A minibinder for 2-isopropylmalate synthase from Bacilli: what the interface asks of each side chain

The target is 2-isopropylmalate synthase from Bacilli, an enzyme of leucine biosynthesis; the chain used here may be only one domain of it. The site poses a mixed chemical problem. One part is an exposed strand, whose backbone can pair with a strand from a binder. Beside it lies a greasy patch that has to be covered, and around both are charged and polar groups that can reward or punish a nearby side chain. The binder is a 68-residue minibinder. Structures and effects alike were computed, not measured: each effect came from comparing a structure prediction model's scores for the interface.

Target sequence: MFKSIKLLRGDNAFAHSSGIHQDGLLKSRDAYEIVHPEDVGLDDMELVLTARSGRHAVKNALEKLGFSNLSTDEFEGIFEGFLKLADAKKEVYDHDLYVIVESYYEKHDASHKNATHYSDQFFDIEDLQVVSNTSFPSASVKVRKGNEVLKASAVGSGPIDALYSAIAEITSMDVKLVEYNINSVSRGKEALGKVKITIEHEGEKYMAKAADTDILKASALAYMNAINSIVVAKLTPVMN
Starting binder sequence: MSDDDIIFVIELPEGVDADRVLQAVIELFNYFLKYLPIDITIKVDLDWDGGKIEIEGTDSDDDDEDDR

Predicted complex (target, then binder):
Amino acid sequence: MFKSIKLLRGDNAFAHSSGIHQDGLLKSRDAYEIVHPEDVGLDDMELVLTARSGRHAVKNALEKLGFSNLSTDEFEGIFEGFLKLADAKKEVYDHDLYVIVESYYEKHDASHKNATHYSDQFFDIEDLQVVSNTSFPSASVKVRKGNEVLKASAVGSGPIDALYSAIAEITSMDVKLVEYNINSVSRGKEALGKVKITIEHEGEKYMAKAADTDILKASALAYMNAINSIVVAKLTPVMN
Amino acid sequence: MSDDDIIFVIELPEGVDADRVLQAVIELFNYFLKYLPIDITIKVDLDWDGGKIEIEGTDSDDDDEDDR
């Protein structure tokens, strides 16, 4: 399996993924579907929105989450919030869409203030600090969950262990990191590090990614995106 | 998409501490970024005892900056 990995045309995003996941294939067989997206971790290419996503892509994603009754004015206001977030974080996940919709209605429609507060269920890293280059690494994180600010710190055997332990103390989720991929992307005068991780929770795998010039920050953001994907799956159990 | 991308594969012995592996991978990645302005990819598989690290240099073709 050495050979250089050629990626990636859109059509063979699974070029080789684990072409042996026949059990997964057999379970999801709508007409076809040779490879289940969660099995190979390519679903985020299809489910993740960016600043280049058009109105139709965003509208389709919102409808998939159950927001199908938006007036034109409502959709355009939510789309403005989407573009603002996409400019800031590059990739917009389903949990972010829930929060964008909530934020829109909090600003524009007091009658919706009694609706479900999705932000109460999702975690947003506001700040972090990591002390590394020592035999005793530590991390501290500040996380927002709705209107609540949660803080935790941990020591670990490495900076990733410390960072993920601090996050786990806040989320109280039992997850296992099973894959950690990083790559660089040159961007003007500053290199950007992209992190893609896969975590496992209750036998299911969740993949997410993030980018930052600080790879530890990108790692924390990717981890939190994956955890929030677990939360979305519990809200919408037919997420495939 | 080039078959001549450089690939370094490091097989880890059983019982290696995954957290120390990730620390080393991150330090190596930051070292490459600081001194070698090229795009690199490091893949770490932790689903196995022992694990595996793959490191490859990335052409702009394989990792388009904006990924159109």

On the target, the strand runs through Lys176 to Ser184, and the greasy patch includes Ile160, Tyr180, Ile182, Ile215 and Leu216. Asp161, Glu179 and Glu200 carry negative charge nearby; Lys205 and Arg187 carry positive charge. The starting binder laid its first helix (residues 18 to 34) over the patch and paired its second strand (38 to 44) with the target's strand. Each mutant below is compared with the incumbent, the best design up to that point.

1. The first mutant, D66L/D67E, altered the binder's C-terminal tail. Neither Asp66 nor Asp67 had a steady contact with the target. The pair is predicted to be harmless, with no real gain or loss, and the starting design remained the incumbent. The mutant's own placement was uncertain, so new contacts cannot be read from it. A likely reason for the flat result is that the tail lay away from the interface.

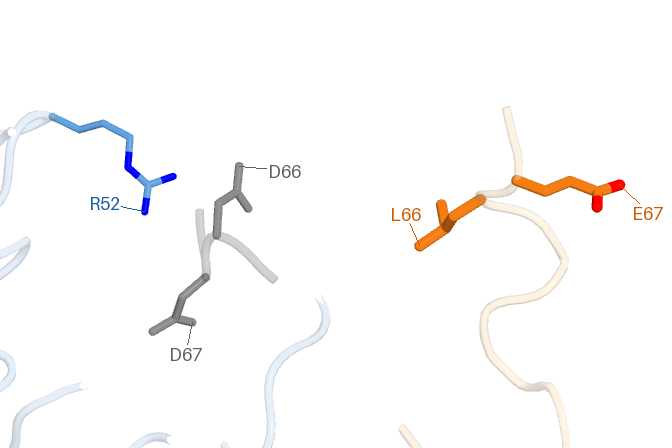
Close-up of D66L/D67E laid onto the earlier design's pose, with the old side chains gray, the new ones orange and target Arg52 blue. Here and below, any dashes link polar atoms that lie close in one sampled model; the discussion ignores those that don't recur across predictions.

2. M1L/L22Y came next. Binder Met1 had no steady contact, while Leu22, on the first helix, packed against target Ile160 and Tyr180. Predicted binding was weaker, and the incumbent stayed. The model gave no trustworthy position for Tyr22. Tyrosine is bulkier and more polar than leucine, which may have suited this greasy spot poorly, though the two changes were not separated.

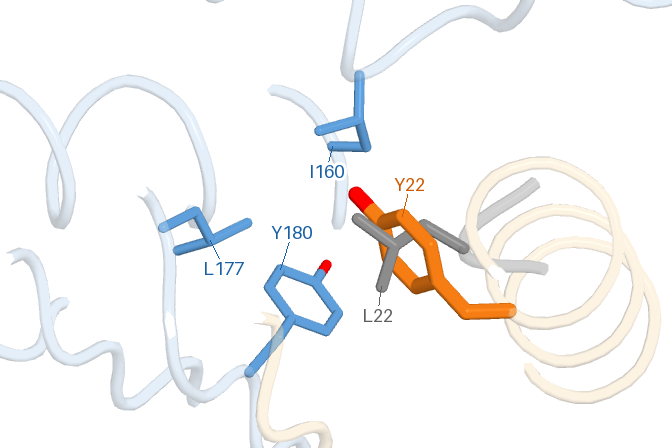
Close-up of L22Y laid onto the earlier design's pose, with target Ile160, Leu177 and Tyr180.

3. L22A/L33M/D39Y touched both the helix and the strand. Leu22 covered target Ile160 and Tyr180, and Leu33, near the helix's end, leaned on target Ala191. Asp39, at the start of the binder's strand, packed on target Ser184 and Val185 and hydrogen-bonded to Ser186, including its backbone. The trio is expected to hurt, so it was set aside. Its pose was unreliable. Alanine may have been too small to cover the patch, and tyrosine lacks aspartate's charge, but the blame cannot be divided.

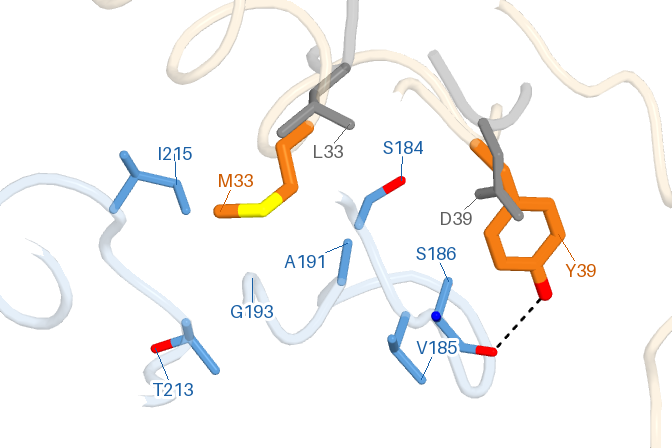
Close-up of L33M/D39Y, with target Ser184, Val185, Ser186, Ala191, Gly193, Thr213 and Ile215.

4. D5R/L22V/L33K again included positions 22 and 33, whose leucines touched target Ile160 and Tyr180, and Ala191, respectively. Asp5, on the binder's first strand, touched nothing steadily. This mutant is predicted to be helpful and became the new incumbent. Val22 kept both of Leu22's contacts, Lys33 only grazed target Ala191 and Thr213, and Arg5 remained without contact. The pose shifted: binder Gln23 gained a hydrogen bond to the backbone of target Ile160, while Asp19 lost one to Ser157 and Ile26 lost its packing on Leu216. With gains and losses mixed, the contacts do not say which change mattered.

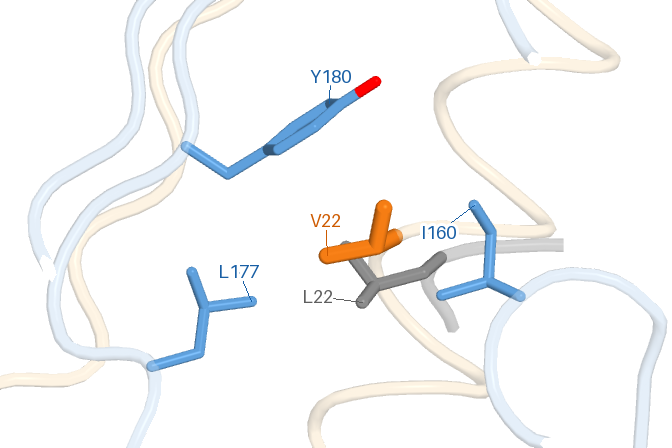
Close-up of L22V, with target Ile160, Leu177 and Tyr180.

5. V22L/K43Q restored leucine at position 22 and altered Lys43, a strand residue packed on target Asn181. Predicted binding was weaker than the incumbent's, which was kept. Leu22 still packed on target Ile160 and Tyr180, and Gln43 even added a hydrogen bond to Asn181. However, binder Gln23 lost its bond to the backbone of Ile160. That loss may have contributed; the new bond at position 43 evidently did not make up the difference.

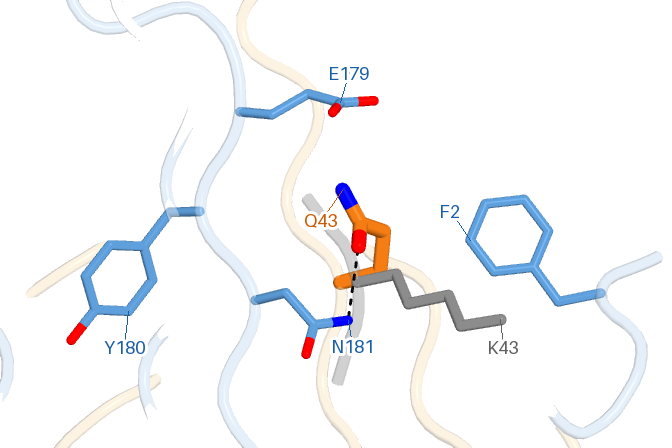
Close-up of K43Q, with target Phe2, Glu179, Tyr180 and Asn181.

6. I26N/D47F changed two quite different contacts. Ile26, in the middle of the helix, was buried against target Ile160, Tyr180 and Ile215. Asp47, in the loop after the strand, formed a salt bridge with target Lys205 and paired through its backbone with Val178, though it also sat near the like-charged Glu200. Predicted binding was much weaker, and the incumbent held. No dependable pose emerged. Asn26 would place a polar group in a greasy pocket and Phe47 would give up the salt bridge; either could have done the damage.

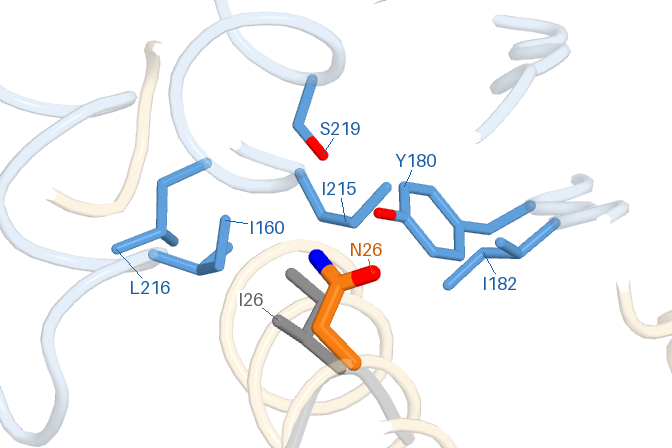
Close-up of I26N laid onto the earlier design's pose, with target Ile160, Tyr180, Ile182, Ile215, Leu216 and Ser219.

7. I26E/I38V returned to Ile26 and its greasy neighbors, target Ile160, Tyr180 and Ile215. Ile38, at the beginning of the binder's strand, had no steady contact in the incumbent. The mutant is predicted to be harmful, and it was not carried forward. The new side chains could not be placed with confidence. The likelier culprit is Glu26, since a charge is costly to bury among oily groups, but I38V was not tested alone.

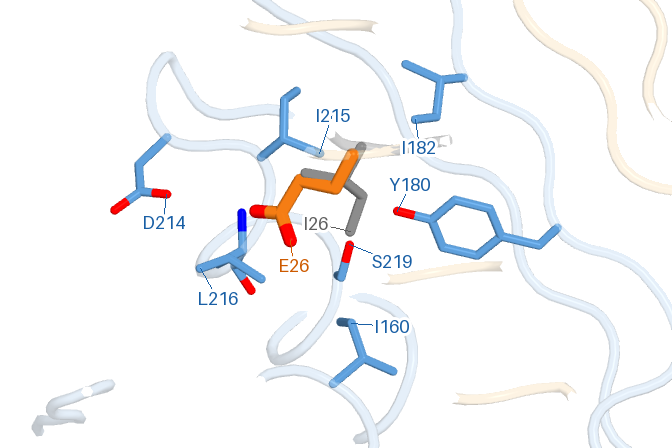
Close-up of I26E laid onto the earlier design's pose, with target Ile160, Tyr180, Ile182, Asp214, Ile215, Leu216 and Ser219.

8. F29L/K43I involved Phe29, one helical turn beyond Ile26, whose ring packed on target Ile182, Asn183, Ser184 and Ile215. Lys43 again lay against target Asn181. This combination is expected to hurt badly, so the incumbent was unchanged. The model found no convincing arrangement for either new residue. Leucine is smaller than phenylalanine and has no aromatic ring, so it may have covered this surface less fully; isoleucine also removed lysine's charge.

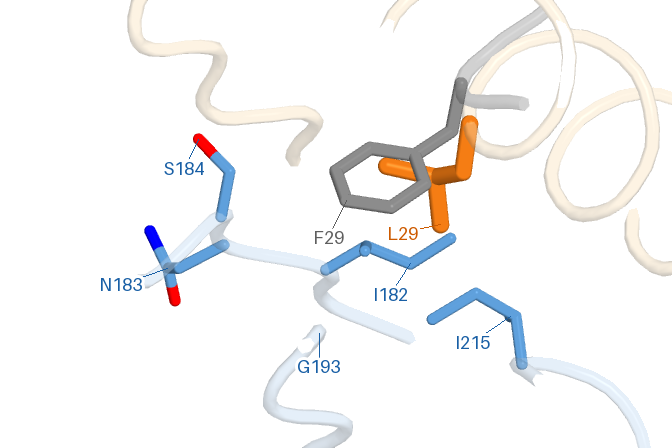
Close-up of F29L laid onto the earlier design's pose, with target Ile182, Asn183, Ser184, Gly193 and Ile215.

9. F29L/L46E/D47E paired the same helix change with two in the loop. Phe29 had the contacts just described. Leu46 packed on target Leu177 and Val178 and bonded to Val178 backbone to backbone; Asp47 held its salt bridge with Lys205. Predicted binding fell steeply, and the incumbent remained. Again, the pose was too uncertain to interpret. Glu46 would set a charge where an oily side chain had packed, one plausible cause among three changes.

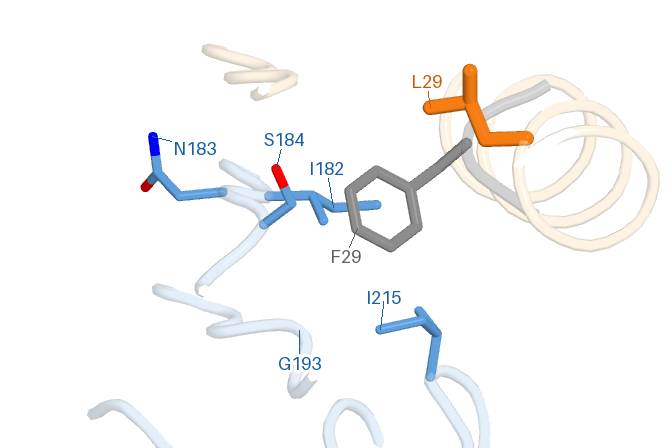
Close-up of F29L laid onto the earlier design's pose, with target Ile182, Asn183, Ser184, Gly193 and Ile215.

10. K33A/I42L combined the loosely placed Lys33, which grazed target Ala191 and Thr213, with Ile42, a strand residue paired backbone to backbone with target Ile182. The mutant is predicted to be strongly harmful and was dropped. Its contacts could not be resolved. Leucine is as oily as isoleucine and the same size, so polarity and bulk do not explain the result; a difference in side-chain shape is possible, as is an effect of losing Lys33.

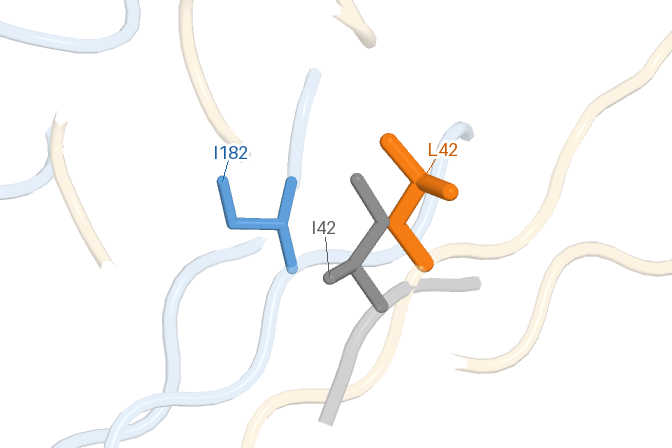
Close-up of I42L laid onto the earlier design's pose, with target Ile182.

11. D19N/F29Y altered two helix positions. Asp19 packed on target Asp161, placing two negative charges close together, and Phe29 packed on target Ile182, Asn183, Ser184 and Ile215. Predicted binding was much stronger, and this mutant became the incumbent. Asn19 hydrogen-bonded to Asp161, while Tyr29 kept its packing on Ile182, Ser184 and Ile215. Ile26 also regained Leu216, and Lys33 settled on Ser184. Removing the charge clash is a plausible reason for the gain, but the share owed to Tyr29 is unknown.

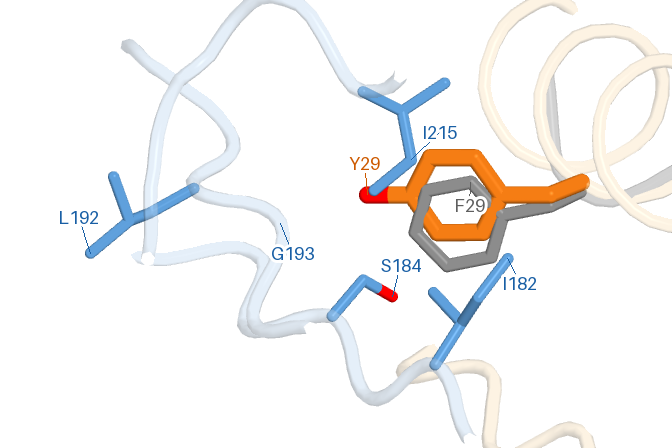
Close-up of F29Y, with the old binder laid onto the new pose and target Ile182, Ser184, Leu192, Gly193 and Ile215.

12. N19S/D47M/D66A changed Asn19, now hydrogen-bonded to target Asp161; Asp47, bridged to target Lys205 and paired with Val178; and the contact-free Asp66. Predicted binding dropped sharply, leaving the incumbent in place. Ser19 still packed on Asp161 but lost the hydrogen bond, and Met47 kept no steady contact at all. Ile26 and Gln23 lost contacts too. Methionine has no charge to offer Lys205, which probably contributed, although Ser19 may have as well.

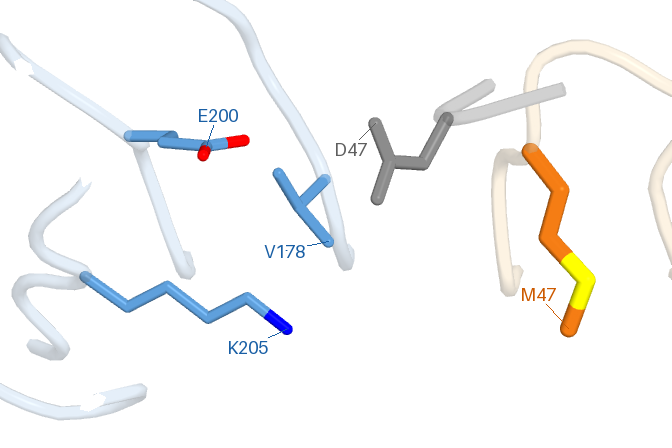
Close-up of D47M, with target Val178, Glu200 and Lys205.

13. I40H/E65R altered Ile40, in the middle of the binder's strand, where its backbone bonded with target Ser184, and Glu65, a tail residue without contact. The pair is expected to hurt, and the incumbent stayed. His40 kept backbone pairing with Ser184 and packed on it, while Arg65 touched nothing. Elsewhere, Lys33 lost its packing on Ser184. The direct contacts at position 40 looked adequate, so they do not account for the loss.

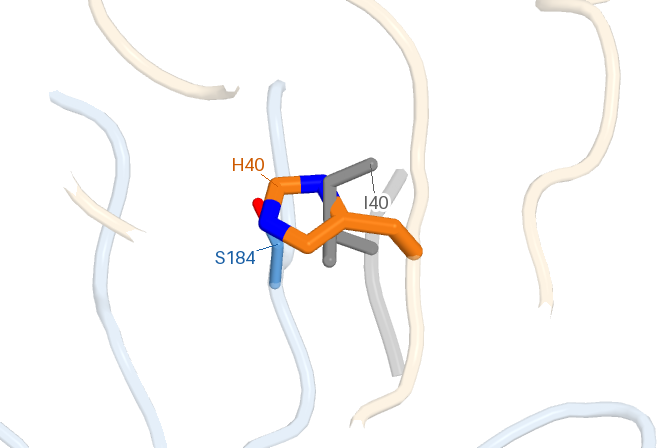
Close-up of I40H, with target Ser184.

14. Q23D/I42V joined a helix change to a strand change. Gln23 packed on target Pro159 and hydrogen-bonded to the backbone of Ile160; Ile42 paired backbone to backbone with Ile182. The mutant is predicted to be helpful, and it replaced the incumbent. Asp23 packed on Gly158, Pro159 and Ile160 and hydrogen-bonded to the backbone of both Ile160 and Asp161. Val42 kept its pairing and now packed on Ile182. The fuller contacts at both positions fit the gain, without showing which counted more.

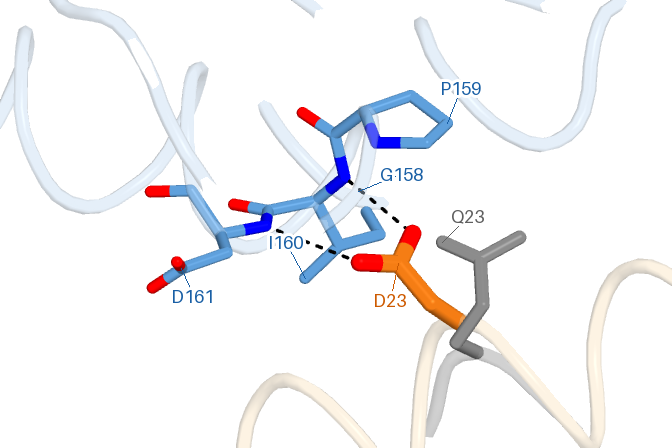
Close-up of Q23D, with target Gly158, Pro159, Ile160 and Asp161.

15. K43R/V44Q/D61G affected the end of the binder's strand and its tail. Lys43 packed on target Asn181, Val44 both paired with and packed on Tyr180, and Asp61 was free of contact. Predicted binding was far weaker, so the incumbent was retained. Arg43 only brushed Tyr180 and Asn181. Gln44 kept its backbone pairing but lost the packing on Tyr180, perhaps because it is more polar than valine. A new salt bridge from binder Asp62 to target Arg187 did not compensate.

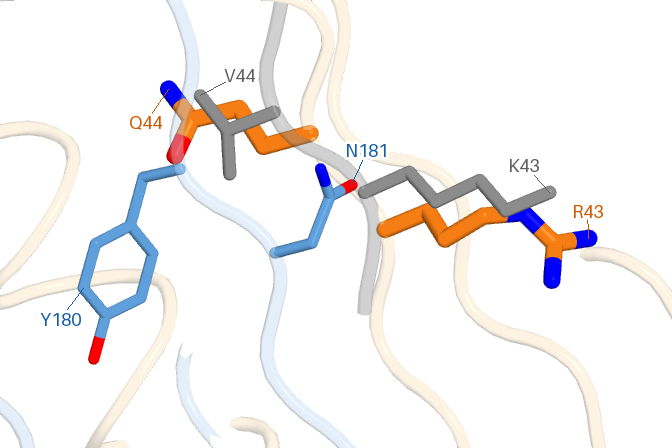
Close-up of K43R/V44Q, with target Tyr180 and Asn181.

16. F32L/V42L changed Phe32, a helix residue with no steady target contact, and Val42, which paired with and packed on target Ile182. This mutant is predicted to be highly harmful, and the incumbent was kept. Leu42 held the backbone pairing but lost the packing, and binder Val25 came away from Tyr180. The lost packing may explain part of the drop, while any effect of Phe32 would have to be indirect.

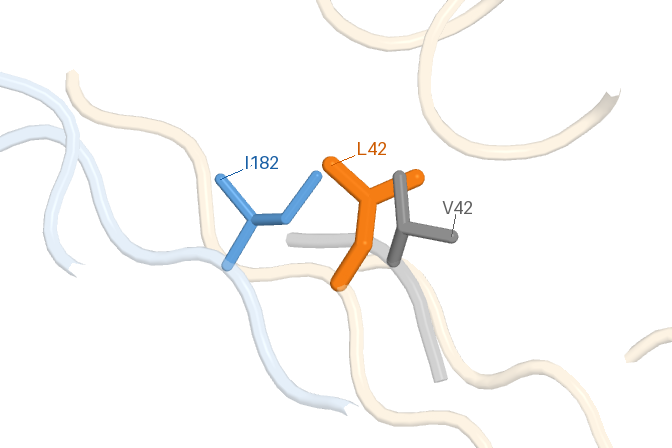
Close-up of V42L, with target Ile182.

The best design overall was therefore the Q23D/I42V mutant, which also carried D5R, L22V, L33K, D19N and F29Y. Its predicted binding was far stronger than the starting design's, and its interface was modelled with confidence. Whether it binds in reality is unknown.

Final binder sequence: MSDDRIIFVIELPEGVDANRVVDAVIELYNYFKKYLPIDITVKVDLDWDGGKIEIEGTDSDDDDEDDR

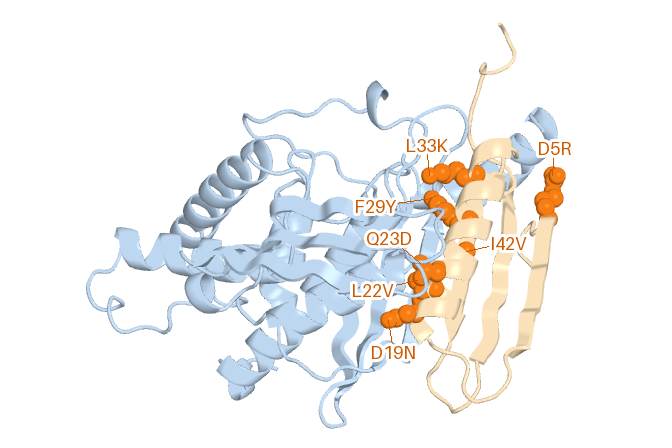
The whole final complex, with the target pale blue, the binder pale orange and the side chains that differ from the start shown as orange spheres.

What does this target want from a binder? The predictions favor an oily helix face against target Ile160, Tyr180, Ile182, Ile215 and Leu216. Binder position 26 should stay isoleucine; both mutants with a polar or charged residue there lost. Position 22 seems to suit a modest aliphatic side chain, with valine in the favored designs and alanine, tyrosine and a return to leucine all in weaker ones. Position 29 appears to need an aromatic ring: tyrosine came with a large gain, leucine with two large losses.

Near target Asp161, a neutral, hydrogen-bonding asparagine at position 19 is favored over aspartate or serine. This is a local rule, since aspartate did well at position 23, where it reached the target's backbone.

Along the strand, backbone pairing is necessary but not sufficient. Valine is favored at positions 42 and 44, and isoleucine at 40; leucine at 42 lost twice. Lysine at 43 outlasted glutamine, isoleucine and arginine. In the loop, the predictions favor leucine at 46 and aspartate at 47, facing target Lys205. Avoid polar groups in the greasy patch, and do not count on one new hydrogen bond or salt bridge to rescue lost packing. Most of these changes were tested in company, so each rule is a lead to test singly, not a settled fact.